The target was immunity protein 8 of a Mesorhizobium polymorphic toxin system, or possibly one domain of it.

Target sequence: MRAQYKGHRILDTDVGAFALDTWNPRDPTDFSVTIDFYAGPEGDNSADAFTATVCSPNWFLRSQGGKVFAAESVIFMRRFDYVELEKFLRDRCAATEGETWQAIGAQLTRLGRWEFDYRL

Its binding site consisted mainly of strands and loops, with aromatic side chains lying among charged ones. The starting design was an 85-residue minibinder that met this surface with two helices.

Starting sequence: GEEEIRRLIEQYEFYKNIIASRESKRIRFVKRIARKLGLTSGPAQRAVAAAIAAIRREMEEERRELNEYYGRRIREAIEALRAAQ

A model of the two together, with the target as the first chain:
């Protein structure tokens, strides 16, 4: 079984939830946007949501104030570029395989917090 | 043009199906966990019902966002096509 990227939704902007391809941060090298990306089994119409913060290292360093921090569900881009972000998500999903969707979701949770991540 | 309108409708329908599938799956997951934990008391059943209601409310908000975005994009595309004719 292989994962497939299915799309996105923006969680924290006023420009419209599905407008990531037309979203322009004020400074493309100092930005942050929180998204759900959708991923599901290849050849299937279903998907789960994975929540990620996409940000520049400059934004991250400024926001974290020198604290010790483990970056969970953070996708770094030096400069915001939708085409590169979509390609990254598509390629990482396509490279993710497992015997079950549970096994795939457990791998993808490194990119974004899986909505069914209730494992303890 | 006409191709853009068709593309937007296809994208809308695709996301609409994703939302519906996710809602169904999330509700089934809550019910499965409740059964596994033996949640049968009155207060426990009310908590399960509240969790399901919260899921339906979240998914309804996602539908509203989807409808607002694609409703606007499709209207703009129709207006652009009419202006070009």
């Amino acid at each position: 079984m292989r994962a497939q990227y299915k799309g996105h939704r923006i969680l924290d902007t006023d420009v419209g939830a599905f407008a990531l391809d037309t979203w322009n941060p004020r400074d493309p090298t100092d930005f942050s946007v929180t998204i759900d990306f959708y991923a599901g089994p290849e050849g299937d119409n279903s998907a789960d949501a994975f929540t990620a913060t996409v940000c520049s290292p400059n934004w991250f360093l400024r926001s974290q104030g020198g604290k010790v921090f483990a970056a969970e569900s953070v996708i770094f881009m030096r400069r915001f570029d939708y085409v590169e972000l979509e390609k990254f998500l598509r390629d990482r999903c396509a490279a993710t395989e497992g015997e079950t969707w549970q096994a795939i979701g457990a791998q993808l949770t490194r990119l974004g917090r899986w909505e069914f991540d209730y494992r303890l | 043009g006409e191709e853009e309108i068709r593309r937007l409708i296809e994208q809308y329908e695709f996301y609409k199906n994703i939302i519906a599938s996710r809602e169904s799956k999330r509700i089934r997951f809550v019910k499965r966990i409740a059964r596994k934990l033996g949640l049968t008391s009155g207060p426990a059943q009310r908590a399960v019902a509240a969790a399901i209601a919260a899921i339906r409310r979240e998914m309804e908000e996602e539908r509203r966002e989807l409808n607002e975005y694609y409703g606007r994009r499709i209207r703009e595309a129709i207006e652009a096509l009419r202006a070009a004719q």

All structures were computer models of the complex, and all binding outcomes were predicted from them rather than measured. Each variant was made from, and compared with, the best design so far, termed the template.

## Positions 22, 25 and 69

Replacing Arg22 with Met, Lys25 with Glu and Tyr69 with Phe sent computed binding sharply down. In the template, Arg22 and Lys25 of helix 1 formed salt bridges with target Glu115 and Asp48, respectively. The variant could not be placed reliably, but removing both positive charges and adding a negative one probably suited this acidic patch poorly.

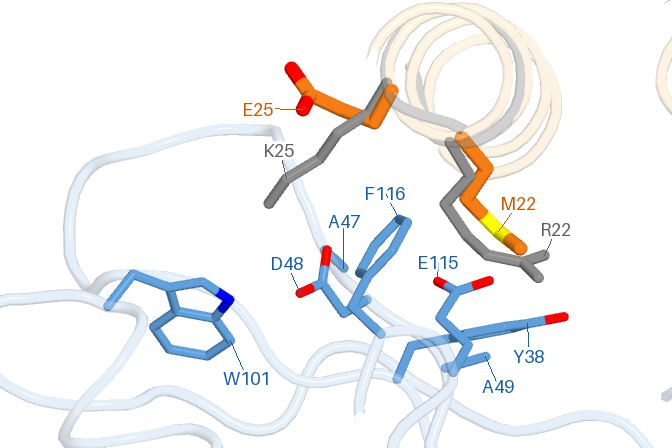
Arg22 to Met and Lys25 to Glu on the template's pose near target Asp48 and Glu115, with old side chains gray, new ones orange and target residues blue. The close-ups each come from a single predicted structure, whose polar contacts are dashed; the description keeps to bonds found in a majority of the models.

## Positions 18 and 69

Ile18 to Asp with Tyr69 to Ala was predicted to be very harmful. Ile18 had rested against target Tyr38 and Ala47, and Tyr69, on helix 2, against target Phe18 and Ala19. No dependable complex emerged, although a carboxylate and a methyl group would plausibly cover these nonpolar surfaces poorly.

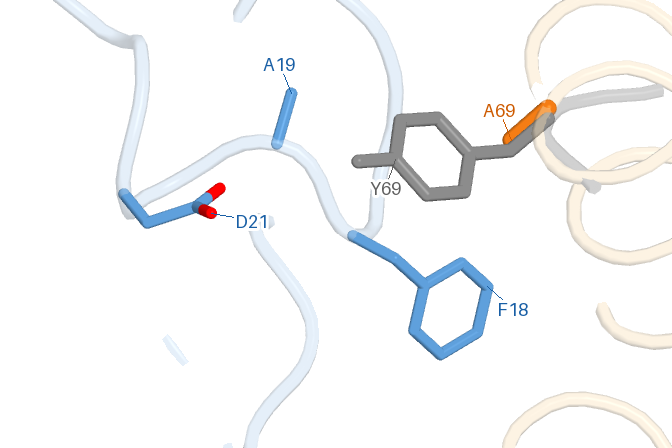
Tyr69 to Ala, overlaid on the template's pose, near target Phe18 and Ala19.

## Positions 25 and 65

The variant combining Lys25 to Tyr and Glu65 to Asp greatly underperformed in silico. Its orientation was uncertain. Tyrosine could not preserve the salt bridge to target Asp48, and the shorter aspartate may have struggled to reach target Arg9, the partner of Glu65.

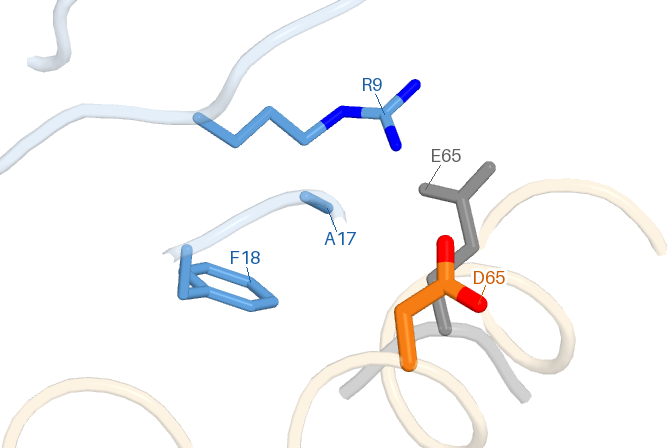
Glu65 to Asp beside target Arg9, Ala17 and Phe18.

## Positions 62, 65 and 66

Glu62 to Leu, Glu65 to Leu and Leu66 to His had a strongly negative predicted effect. Both glutamates had paired with target Arg9, while Leu66 touched target Phe18. Without a trustworthy model, lost polar partners for the arginine and poorer nonpolar packing both remained possible explanations.

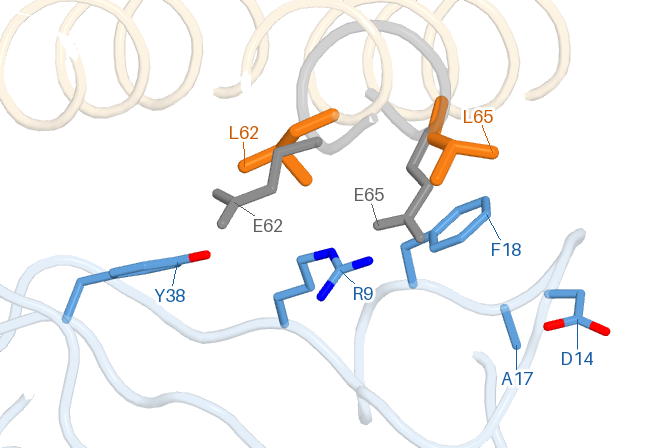
Glu62 to Leu and Glu65 to Leu near target Arg9 and Phe18.

## Positions 22 and 66

With Arg22 to His and Leu66 to His, computed binding went far down. The geometry was unresolved, but histidine, shorter than arginine and mostly neutral, seemed unlikely to keep the bridge to target Glu115. It was also more polar than the leucine that had met target Phe18.

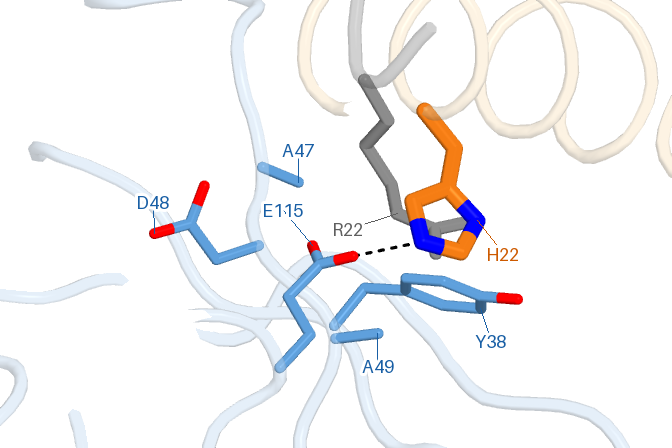
Arg22 to His near target Tyr38 and Glu115.

## Positions 25 and 69

Lys25 to Met with Tyr69 to Ile was predicted to weaken binding. Methionine lacked the charge that had paired with target Asp48, and isoleucine the broad ring that had covered target Phe18 and Ala19. Either loss could have mattered, as the modeling settled on no clear arrangement.

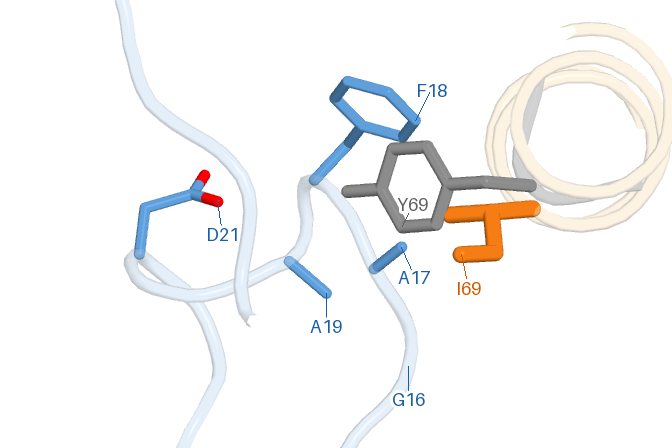
Tyr69 to Ile beside target Phe18 and Ala19.

## Positions 15, 70 and 72

With Tyr15 to Phe, Tyr70 to Leu and Arg72 to Gln, the binder underperformed in silico. Phe15 still met target Gly7 and Phe18 but, lacking the hydroxyl, lost the hydrogen bond to the target's His8 backbone and the contact with its Tyr38. Leu70 gave up contact with target Phe18, while position 72 had no stable partner before or after.

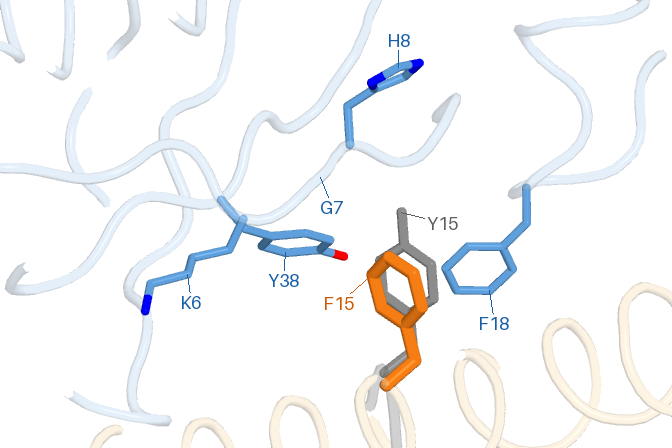
Tyr15 to Phe among target Gly7, His8, Phe18 and Tyr38.

## Positions 18, 25 and 26

Ile18 to Trp, Lys25 to His and Arg26 to Lys were together predicted to weaken binding greatly. No reliable placement was found. Tryptophan may have crowded target Tyr38 and Ala47, histidine probably forfeited the bridge to target Asp48, and lysine may have reached target Phe116 less well than arginine.

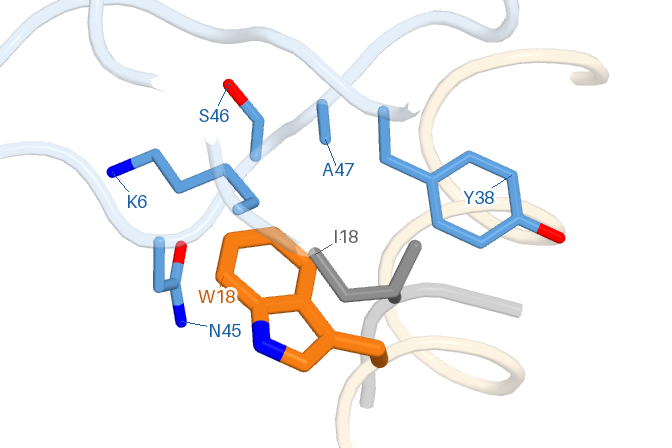
Ile18 to Trp near target Lys6, Tyr38 and Ala47.

## Positions 14 and 65

Phe14 to Asn with Glu65 to Gln was predicted to strengthen binding, and both entered the template. Asn14 exchanged packing against target Lys6 for a hydrogen bond to its backbone, and Gln65 exchanged the salt bridge with target Arg9 for a hydrogen bond. Binder Ile18, Ser21 and Arg22 gained contacts with target Lys6, Ala47 and Ala49, respectively. Helix 1 may thus have seated more closely, although neither replacement was tested alone.

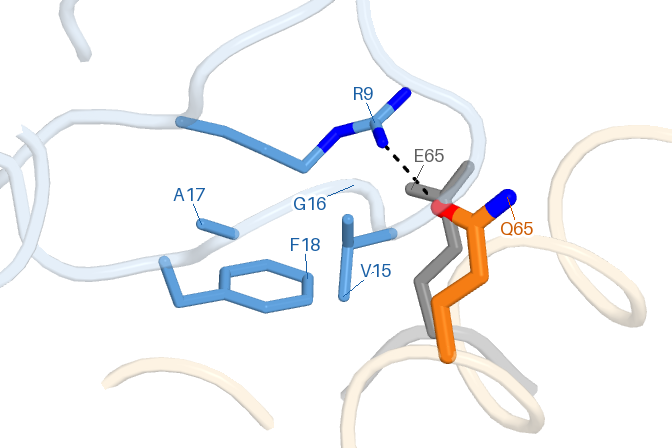
Glu65 to Gln beside target Arg9, Ala17 and Phe18.

## Positions 43 and 62

Pro43 to Ala with Glu62 to Met had a positive predicted effect, and both were carried forward. Met62 gave up the salt bridge with target Arg9 but still lay against it, and also reached target Phe18 and Tyr38, rings that plausibly suited a flexible, nonpolar chain. Position 43 made no lasting target contact, though removing proline may have steadied helix 2.

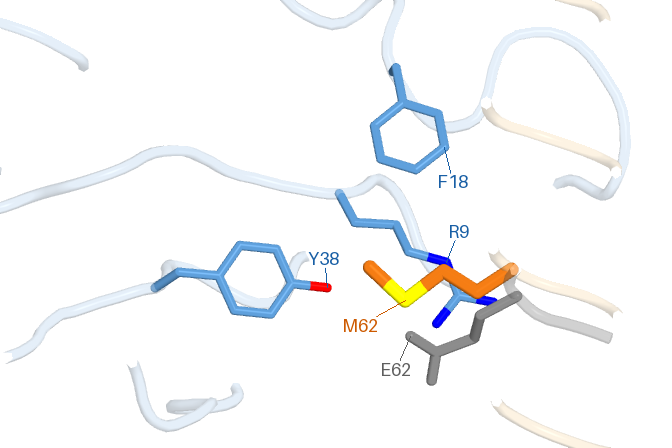
Glu62 to Met among target Arg9, Phe18 and Tyr38.

## Positions 21 and 73

After Ser21 to Asn and Arg73 to Ala, computed binding went down. Asn21 stayed against target Ser46 but bonded to the backbone of target Asn45 instead of Ala47. Ala73 lost the arginine's glancing contacts with target Asp21 and Thr22. These small shifts did not clearly explain the decline.

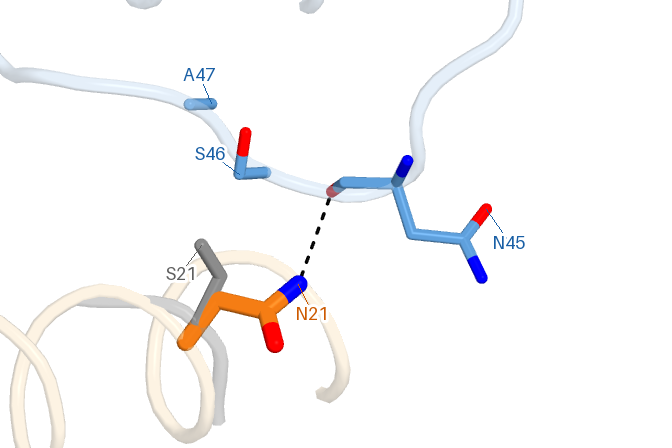
Ser21 to Asn beside target Asn45, Ser46 and Ala47.

## Positions 61, 62 and 67

Glu61 to Val, Met62 to Phe and Asn67 to Ile were predicted to be harmless but of no clear benefit, so the template stood. Phe62 met target Arg9, Phe18 and Tyr38 as methionine had, suggesting that either hydrophobic side chain could serve. Positions 61 and 67 lacked consistent partners in both designs.

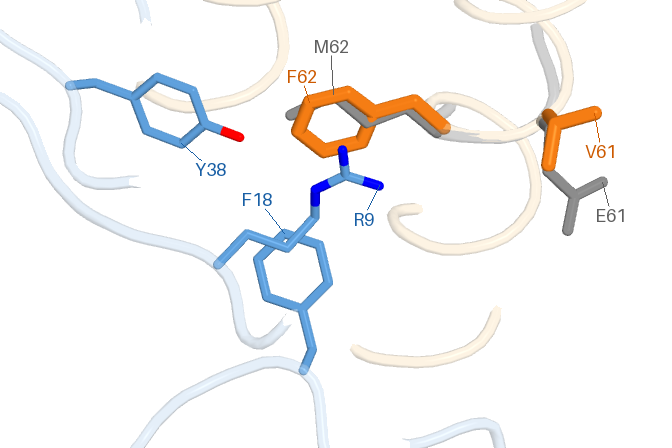
Met62 to Phe and Glu61 to Val, with target Arg9, Phe18 and Tyr38.

## Positions 66 and 69

The variant carrying Leu66 to Lys and Tyr69 to Phe underperformed in silico. Both positions left target Phe18: Lys66 only grazed target His8 and Ala17, and Phe69 lay against target Ala19 and Thr22. Binder Tyr15, Met62 and Tyr70 also lost contact with that ring, suggesting that the hydrophobic cluster around it had come apart, perhaps because of the new charge.

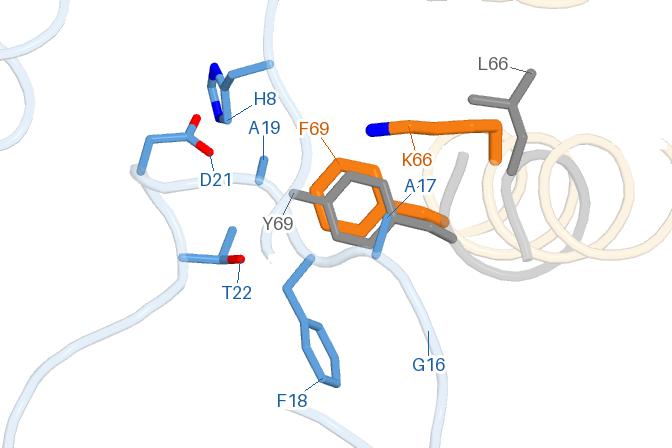
Tyr69 to Phe and Leu66 to Lys near target Ala17, Phe18 and Ala19.

## Positions 21 and 70

Ser21 to Val with Tyr70 to Leu left computed binding about level, and neither was kept. Val21 still touched target Ser46 but lost the hydrogen bond to target Ala47, and Leu70 lost target Phe18. New contacts from binder Asn17 to target Asn45 and from binder Gln65 to target Phe18 may have compensated. Tolerance of Leu70 here hinted that its earlier poor result owed more to the accompanying Tyr15 to Phe.

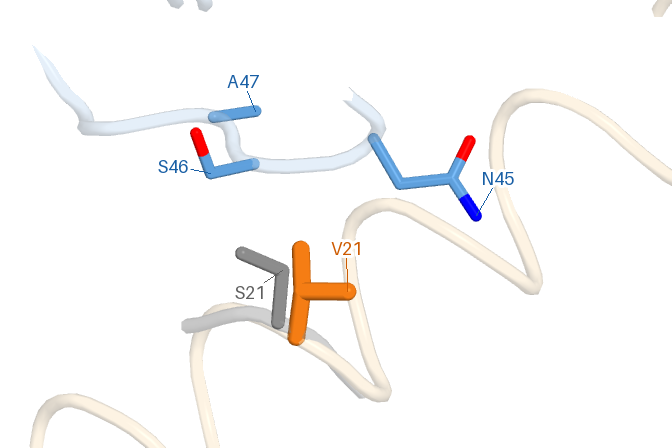
Ser21 to Val beside target Asn45, Ser46 and Ala47.

## Positions 7, 22 and 70

For Arg7 to Tyr, Arg22 to Tyr and Tyr70 to Val, the predicted effect was strongly negative. The complex was poorly defined. Since Arg7 had no regular partner and Tyr70 had appeared replaceable, the likeliest cause was the loss of Arg22, which had bridged to target Glu115 while lying across target Tyr38 and Ala49.

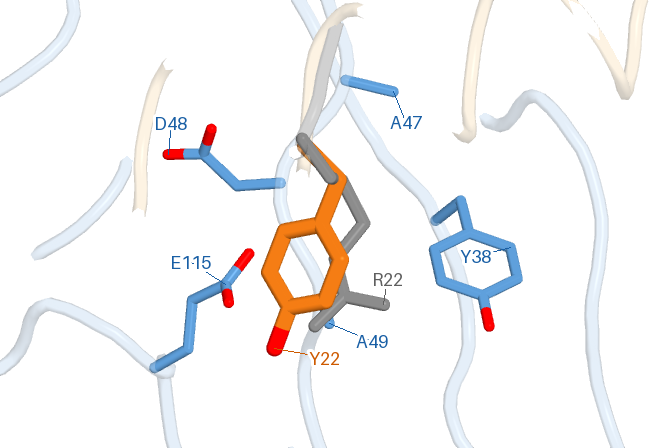
Arg22 to Tyr, overlaid on the template's pose, near target Tyr38, Ala49 and Glu115.

## Positions 18, 25 and 62

Ile18 to Tyr, Lys25 to Leu and Met62 to Trp drove computed binding steeply down. No convincing orientation emerged. Both new rings may have been too bulky beside target Tyr38, and leucine could not pair with target Asp48 as lysine had.

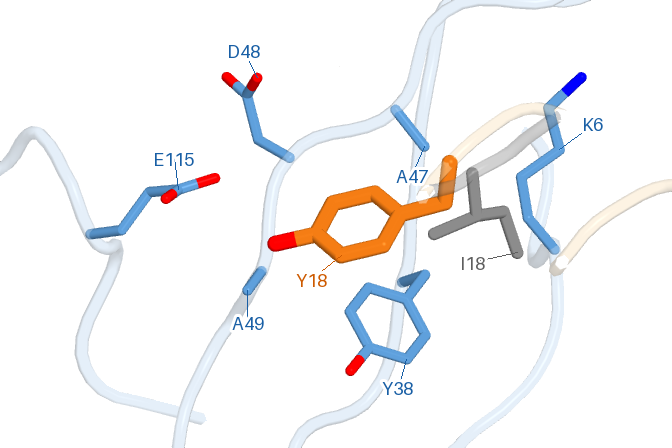
Ile18 to Tyr near target Lys6, Tyr38 and Ala47.

## Positions 45, 61 and 63

With Gln45 to Leu, Glu61 to Val and Arg63 to Tyr, all on helix 2, the variant outperformed the template in silico and replaced it. None of these positions had consistently met the target, and afterwards only Val61 brushed it, at Asp14. However, binder Arg64 gained a salt bridge and Gln65 a hydrogen bond to that aspartate, while target Phe18 gained Gln65 and lost Tyr70 as a partner. Removing a nearby negative charge may have helped, although Glu61 to Val had brought no gain in an earlier combination.

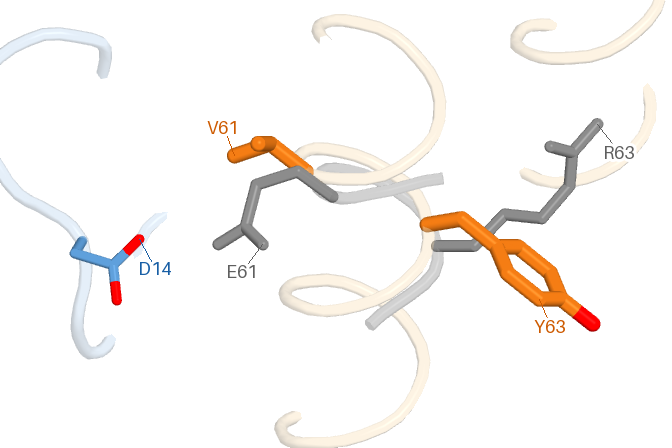
Glu61 to Val and Arg63 to Tyr, with target Asp14.

## Positions 26 and 62

Arg26 to Asp with Met62 to Gln was predicted to be very harmful. Arg26 had bridged to target Glu115 and rested on target Phe116, whereas Asp26 set a like charge beside the glutamate. Gln62 kept target Arg9 but lost target Phe18 and Tyr38. Repulsion and reduced hydrophobic packing probably both contributed.

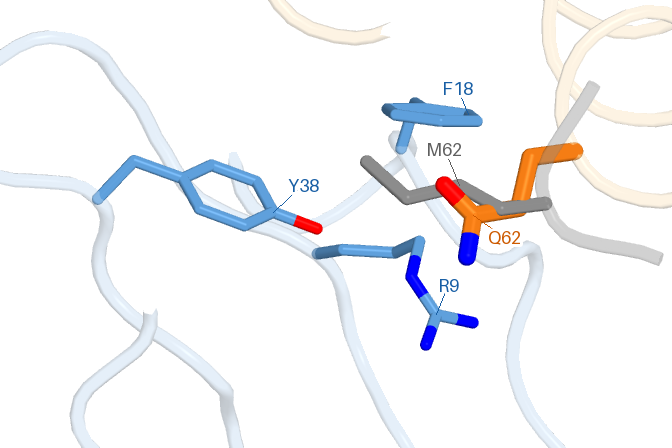
Met62 to Gln among target Arg9, Phe18 and Tyr38.

## The final design

The best design carried Phe14 to Asn, Pro43 to Ala, Gln45 to Leu, Glu61 to Val, Glu62 to Met, Arg63 to Tyr and Glu65 to Gln. It greatly outperformed the starting design in silico, and its interface was modeled with confidence.

Final sequence: GEEEIRRLIEQYENYKNIIASRESKRIRFVKRIARKLGLTSGAALRAVAAAIAAIRREMEVMYRQLNEYYGRRIREAIEALRAAQ

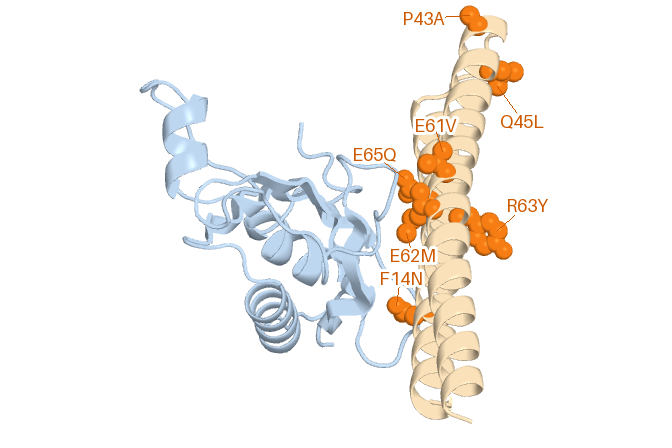
The final complex, with the target pale blue, the binder pale orange and the replaced side chains as orange spheres.

Because replacements always came in groups, individual preferences remained inferences. On helix 1, the predictions favored long, positive side chains at 22, 25 and 26, facing target Asp48 and Glu115. They also favored tyrosine at 15 and a compact hydrophobic residue at 18; Phe29, never varied, covered target Phe116 and Tyr118. On helix 2, they favored methionine or phenylalanine at 62, leucine at 66 and tyrosine at 69, clustered around target Phe18. Neutral, hydrogen-bonding amides suited 14 and 65, with Arg64 paired to target Asp14. The predictions disfavored neutralizing or reversing the charges at 22, 25 and 26, acidic or bulky residues at 18, and polar or charged ones at 62 and 66.